# Substitutions in a minibinder against an actinomycete exonuclease domain

The starting design was a 66-residue helical minibinder that sat with helices 1 and 4 against an exonuclease domain-containing protein from Actinomycetota.

Target: MSLAIRHFAVIDLETGGLNGESDPIYQVAAVCGELHPNETRLANISTWSSMIRLRRPWDAISAQHIHGISRRDLLFAPSSLQVLNNLFDRIGAREIVAHNLAFDWKFLTTAAQMNDLQLPNGPHLCTLRLSRRLDPDRQRSHRLSDICKRYGIDIGRSHDALHDAVATSEILPLLLRDQRLTE

Starting design: MISRADLEDLIKFIFKHVGLPDDSVPSMSDDELLAQLRKHAPGLYDAIISDADEEDIYEAFVEAFA

The two are predicted to dock like this:
Amino acid sequence: MSLAIRHFAVIDLETGGLNGESDPIYQVAAVCGELHPNETRLANISTWSSMIRLRRPWDAISAQHIHGISRRDLLFAPSSLQVLNNLFDRIGAREIVAHNLAFDWKFLTTAAQMNDLQLPNGPHLCTLRLSRRLDPDRQRSHRLSDICKRYGIDIGRSHDALHDAVATSEILPLLLRDQRLTE
Amino acid sequence: MISRADLEDLIKFIFKHVGLPDDSVPSMSDDELLAQLRKHAPGLYDAIISDADEEDIYEAFVEAFA
Repeated sequence: MSLAIRHFAVIDLETGGLNGESDPIYQVAAVCGELHPNETRLANISTWSSMIRLRRPWDAISAQHIHGISRRDLLFAPSSLQVLNNLFDRIGAREIVAHNLAFDWKFLTTAAQMNDLQLPNGPHLCTLRLSRRLDPDRQRSHRLSDICKRYGIDIGRSHDALHDAVATSEILPLLLRDQRLTE
Repeated sequence: MISRADLEDLIKFIFKHVGLPDDSVPSMSDDELLAQLRKHAPGLYDAIISDADEEDIYEAFVEAFA
């Protein structure tokens, strides 16, 4: 049984596609907090999100039917370098969390390389993988919204990177509790 | 200098912005693409042809289209 406080950075991205090596990141969000032993909610929460400026201001904006982000939303946003510096500083040494973290990490790895930045070194925790481990017979959906519904968590009205990062931050302690209870 | 691919993408953006079909853009010569850029966005044309840095090109785009 761990008595240590765990420090998390829960992230989410909105992207222009599914290919982390070639598709752009349009928005990042981070929810940072700490989990005290036997608690079911993060404490000392900070939230942050930012749009990312297009590399070329005339670049096509992909997947608008999914994310609803316009050229105007991106045209005056901070640069990729500025946003990644802020994100990586906020992550620090925290454990890094996302729902399907491998997807997000591929995008962040590419963006960091393009900006000559080092990725944070904290441990990885994927809530999608954790949720699947709690369902070895593959009986349930592990979409973020379905996990929230099963835990009675209202995910709110907004469907952007910050909203999804908050939702992920709320299921994380519950998934960890349930993991402890099963073994 | 701007790559042919980047110039094509820019002219496709411009044509969509002004309400013209963009399906002829891949077949246009570099000189034709540059002429269209000069016509629709002379400040951006000047920045691109003078090989201004990325920030100056970005600002010229904002001046032309924002």

Binder residues Ile2, Leu10, Phe13, Ile57 and Phe61 gathered around target Trp58, in an arginine-rich loop, while Tyr58 and Val62 reached target Leu75. All structures and binding changes were computed from modelled interfaces, and none was measured.

## 1. Positions 54 and 61

The first mutant was p.Glu54Asp/p.Phe61Ala. Glu54 had grazed target Arg55, and Phe61 had rested against target Pro57, Trp58 and Leu75. The pair greatly weakened the predicted interaction and was discarded.

Asp54 found no lasting partner, and Ala61 lost target Leu75. The binder shifted, pulling Ile2 and Ile57 off target Trp58, perhaps because a methyl group could not fill the ring's space.

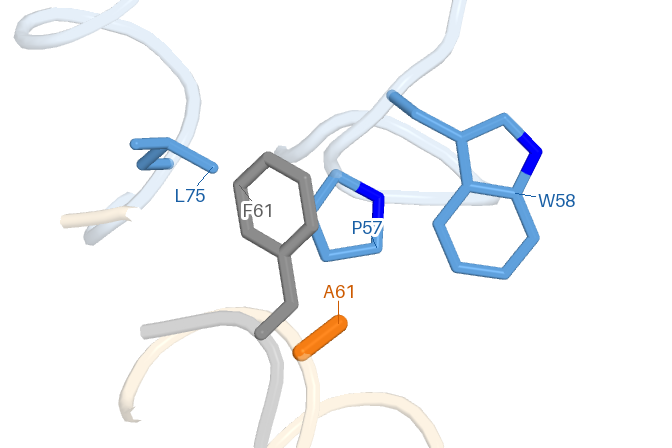
Binder p.Phe61Ala beside target Pro57, Trp58 and Leu75, with the old side chain gray, the new one orange and target residues blue. These views use one predicted model apiece and draw its polar contacts as dashes; the text goes by what most predictions agree on, which may be fewer bonds.

## 2. Positions 13 and 61

Next, p.Phe13Tyr/p.Phe61Arg replaced two rings that had touched target Trp58, with Phe13 also meeting target Arg71. Grafting these onto the starting design sharply loosened its modelled grip, and they were dropped.

The binder could not be placed reliably. A positive charge plausibly suited the nonpolar patch poorly, although Tyr13 may have contributed.

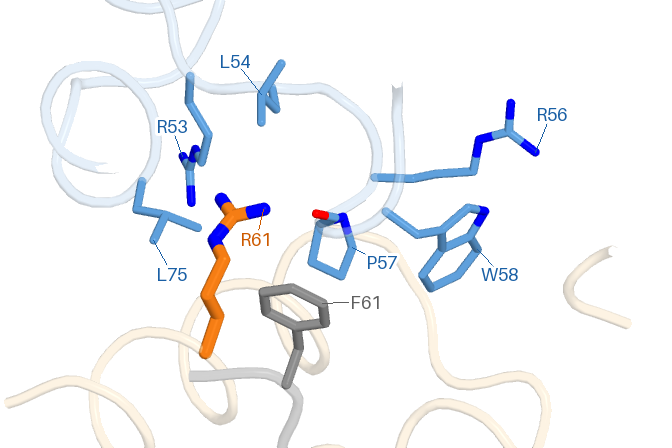
Binder p.Phe61Arg beside target Pro57, Trp58 and Leu75.

## 3. Positions 10 and 61

In p.Leu10Gln/p.Phe61Glu, two hydrophobic neighbors of target Trp58 became polar. This mutant was predicted to be a far weaker binder than the starting design and was set aside.

Its docking was uncertain. Burying either an amide or a carboxylate there probably carried a desolvation cost.

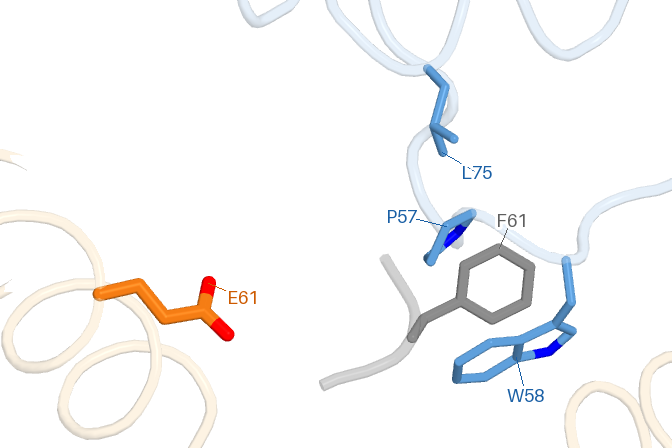
Binder p.Phe61Glu, laid onto the earlier pose, beside target Pro57, Trp58 and Leu75.

## 4. Positions 55 and 61

Mutant p.Glu55Asp/p.Phe61Leu shortened the acid that had paired with target Arg53 and removed the ring beside target Pro57. These substitutions greatly weakened the computed interaction and were not kept.

No dependable arrangement emerged. Charge and hydrophobicity were conserved, suggesting that reach or shape mattered at one or both positions.

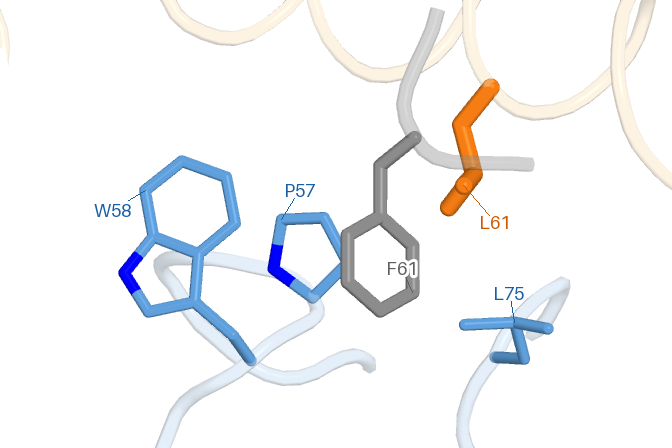
Binder p.Phe61Leu beside target Pro57, Trp58 and Leu75.

## 5. Positions 61 and 66

In p.Phe61Tyr/p.Ala66Phe, the ring beside target Trp58 gained a hydroxyl, and the terminal alanine, which had brushed target Leu75 and Phe76, grew. The predicted grip became much looser, so the starting design remained.

The binding position was unresolved. A buried hydroxyl or terminal crowding could have been responsible.

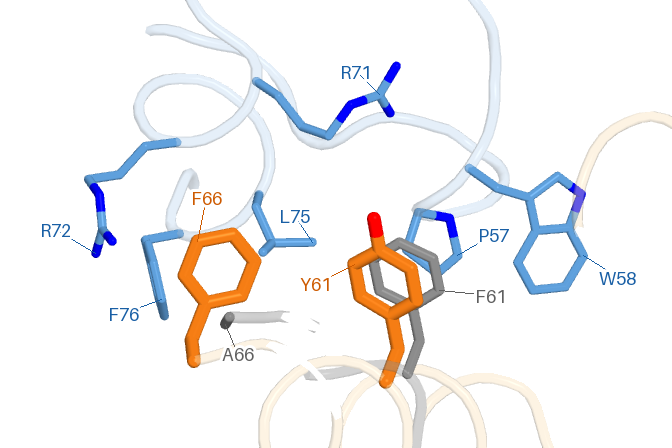
Binder p.Phe61Tyr/p.Ala66Phe beside target Pro57, Trp58, Leu75 and Phe76.

## 6. Positions 55 and 61

Mutant p.Glu55Tyr/p.Phe61Arg replaced the salt-bridge partner of target Arg53 and the ring against target Trp58. Carrying both, the binder was expected to be far weaker, and neither was retained.

It had no trustworthy placement. Losing an acid while adding a base probably disfavored approach to the target's arginines.

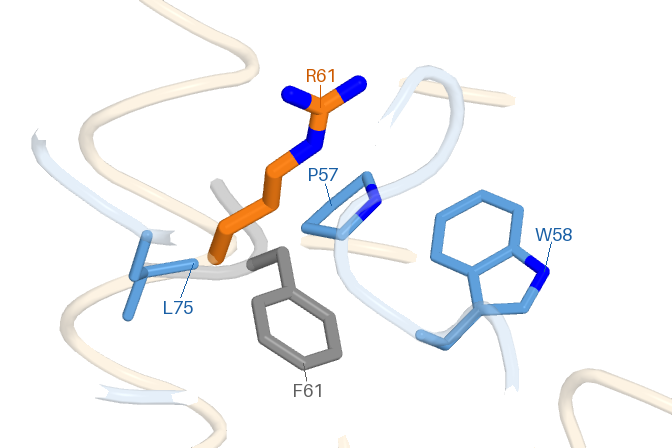
Binder p.Phe61Arg, laid onto the earlier pose, beside target Pro57, Trp58 and Leu75.

## 7. Positions 62 and 66

In p.Val62Arg/p.Ala66Leu, both side chains grew. Val62 had lain against target Leu75 and Phe76, which Ala66 only skimmed. The pair strengthened the predicted interaction, and this mutant became the best design so far.

Both new residues packed against those two target residues, and Arg62 hydrogen-bonded to the Leu75 backbone despite the nearby like charge of target Arg53. Binder Tyr58 moved its backbone hydrogen bond from target Leu75 to Leu54, Glu54 paired with target Arg53, and Ile57 reached target Pro57. Fuller coverage probably helped, though neither substitution was tested alone.

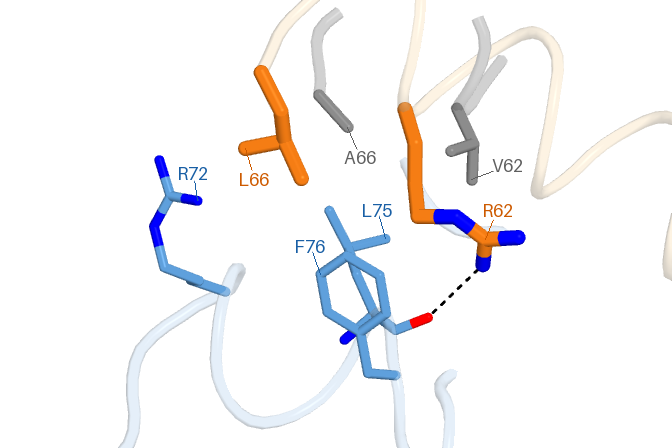
Binder p.Val62Arg/p.Ala66Leu beside target Arg72, Leu75 and Phe76.

## 8. Positions 10 and 66

Mutant p.Leu10Ile/p.Leu66Phe changed one leucine against target Trp58 and another against target Leu75 and Phe76. Grafting these onto the best design so far loosened its modelled grip, so both leucines stayed.

The replacements kept those contacts, and Phe66 added target Arg71. However, Ile2 left target Trp58, and Asp6, although now resting against that residue, lost its backbone hydrogen bond there and a salt bridge to target Arg55. Those polar losses may have outweighed the extra packing.

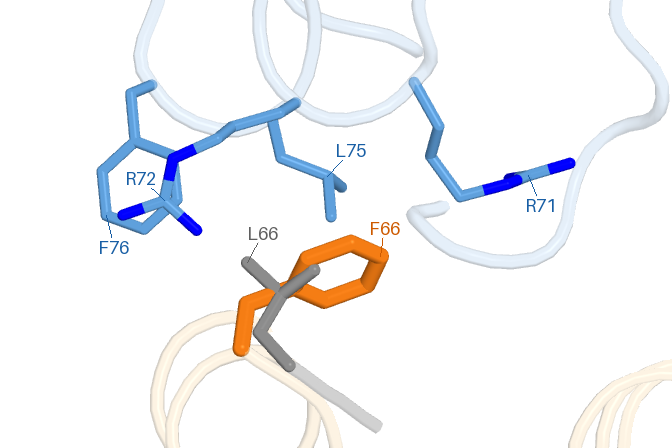
Binder p.Leu66Phe beside target Arg71, Leu75 and Phe76.

## 9. Positions 54 and 57

In p.Glu54Asp/p.Ile57Asp, aspartates replaced a partner of target Arg53 and a side chain against target Pro57 and Trp58. The mutant was predicted to bind far more weakly than the best design so far and was discarded.

The model could not settle its position. Asp57 plausibly brought charge where nonpolar packing was needed.

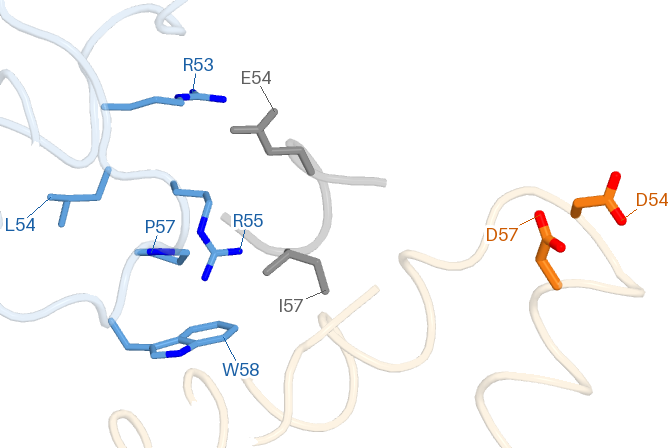
Binder p.Glu54Asp/p.Ile57Asp, laid onto the earlier pose, beside target Arg53, Pro57 and Trp58.

## 10. Positions 10 and 58

Mutant p.Leu10Arg/p.Tyr58Phe altered the leucine against target Trp58 and the tyrosine that had touched target Arg53, Pro57 and Leu75 and hydrogen-bonded to the target Leu54 backbone. The pair greatly weakened the computed interaction and was dropped.

No reliable complex resulted. Either the added charge or the missing hydroxyl could have explained this.

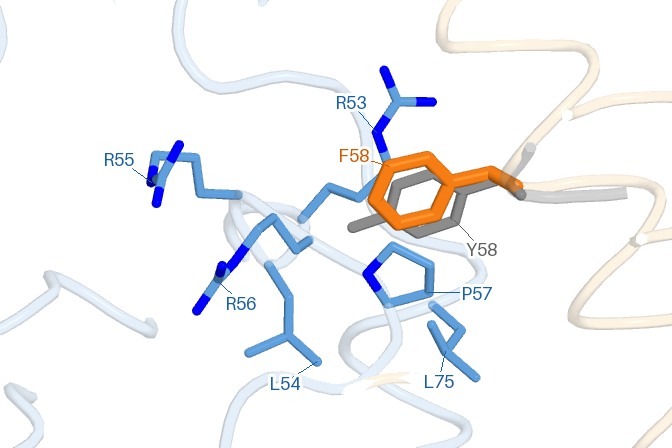
Binder p.Tyr58Phe beside target Arg53, Leu54, Pro57 and Leu75.

## 11. Positions 34 and 54

In p.Leu34Tyr/p.Glu54Asp, the helix 2 leucine had made no persistent target contact, whereas Glu54 had paired with target Arg53. Grafting both onto the best design so far improved its predicted grip, and they were carried forward.

Asp54 formed a salt bridge with target Arg56 instead, while Tyr34 stayed off the interface. The new pairing may have helped, but an indirect effect of Tyr34 could not be excluded. The losses in mutants 1 and 9 thus probably owed more to Ala61 and Asp57 than to Asp54.

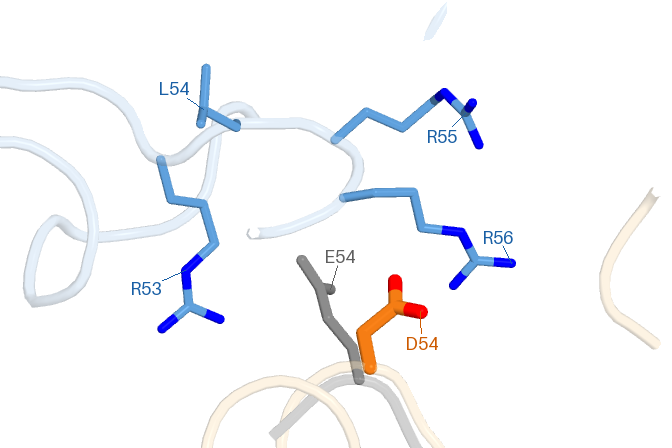
Binder p.Glu54Asp beside target Arg53, Arg55 and Arg56.

## 12. Positions 10 and 55

Mutant p.Leu10Phe/p.Glu55Met enlarged a neighbor of target Trp58 and neutralized the partner of target Arg53. It was expected to be a much weaker binder than the best design so far and was not kept.

Its orientation on the target was doubtful. Crowding by Phe10, loss of the salt bridge, or both may have been responsible.

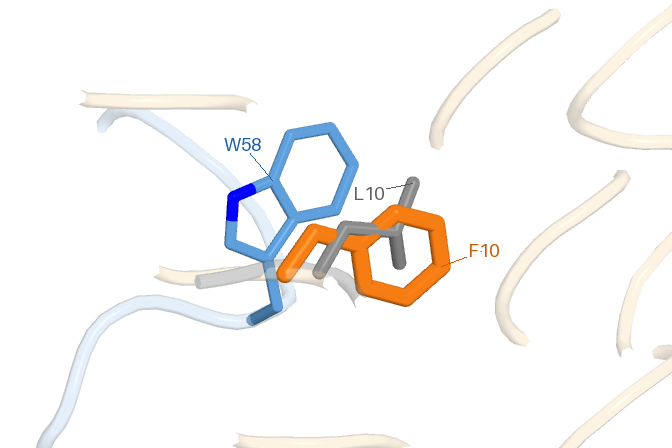
Binder p.Leu10Phe beside target Trp58.

## 13. Positions 54 and 66

In p.Asp54Gln/p.Leu66Trp, the replaced residues had paired with target Arg56 and covered target Leu75 and Phe76, respectively. The substitutions greatly weakened the predicted interaction and were set aside.

Gln54 hydrogen-bonded to the target Arg55 backbone, and Trp66 added target Arg72 to its contacts. Apparently these did not compensate for the lost salt bridge, or the bulky indole fitted poorly.

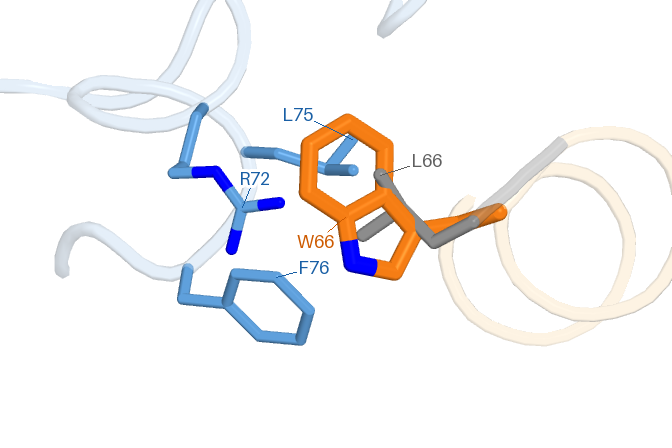
Binder p.Leu66Trp beside target Arg72, Leu75 and Phe76.

## 14. Positions 58 and 61

Mutant p.Tyr58Trp/p.Phe61Val changed two rings that had shared target Pro57 and Leu75, with Phe61 by then also reaching target Arg71. The modelled grip loosened sharply, and the best design so far stood.

The binder's new tryptophan touched more of the loop but lacked the hydrogen bond to target Leu54, and Val61 lost target Arg71. Binder Asp9 gained a salt bridge to target Arg56, while Asp54 lost its own and Asp6 lost target Arg55. Redistributing bulk probably disturbed the fit.

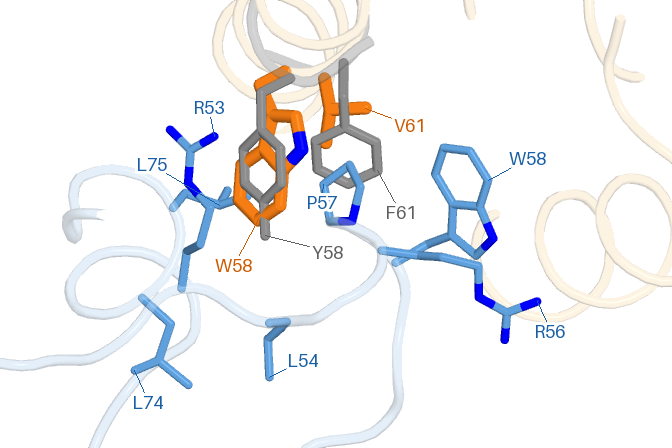
Binder p.Tyr58Trp/p.Phe61Val beside target Arg53, Leu54, Pro57, Trp58 and Leu75.

## 15. Positions 2 and 13

In p.Ile2Leu/p.Phe13Glu, Ile2 had by then only grazed target Arg56, while Phe13 had lain against target Trp58 and Arg71. Carrying both substitutions, the binder was predicted to be far weaker, and they were discarded.

Leu2 reached target Trp58, and Glu13 kept both contacts and formed a salt bridge with target Arg71. Yet Asp6 lost its bonds to target Arg55 and Trp58, and binder Tyr58 left target Leu75. The new ion pair probably could not replace the aromatic packing and these contacts.

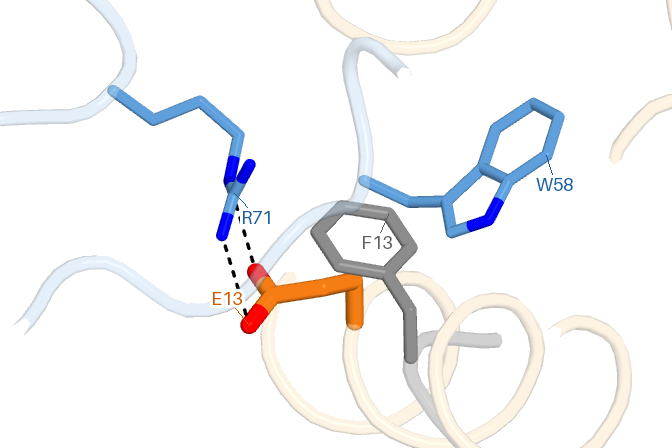
Binder p.Phe13Glu beside target Trp58 and Arg71.

## The resulting design and the target's preferences

Mutant 11, carrying p.Leu34Tyr/p.Glu54Asp/p.Val62Arg/p.Ala66Leu, was the best overall. It had a confidently modelled interface and far better predicted binding than the start.

Final design: MISRADLEDLIKFIFKHVGLPDDSVPSMSDDELYAQLRKHAPGLYDAIISDADDEDIYEAFREAFL

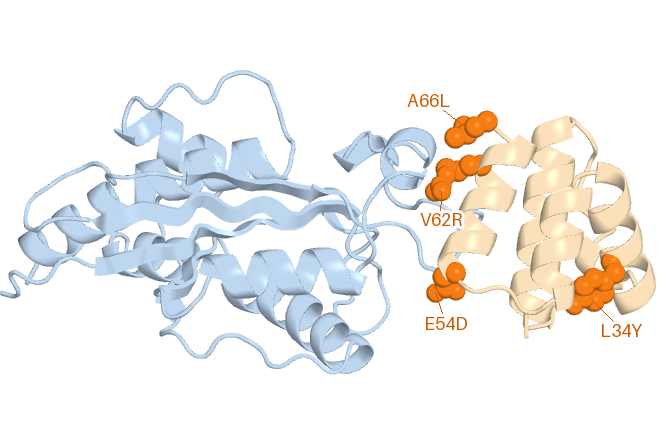
The final complex, with the target pale blue, the binder pale orange and side chains differing from the start as orange spheres.

The predictions favored a hydrophobic cluster of binder Leu10, Phe13, Ile57 and Phe61 around target Trp58, edged by acids: Asp6 for target Arg55 and Arg56, Asp54 for Arg56, and Glu55 for Arg53. They also favored hydrogen-bond donors toward the target backbone, supplied by binder Tyr58 and Arg62, and coverage of target Leu75 and Phe76 by Arg62 and a medium-sized aliphatic Leu66.

Substitutions always came in pairs, so individual preferences remained inferences. With that caution, the predictions argued against replacing Phe61, putting charge into the hydrophobic cluster, neutralizing the bordering acids, or placing a large aromatic side chain at position 66.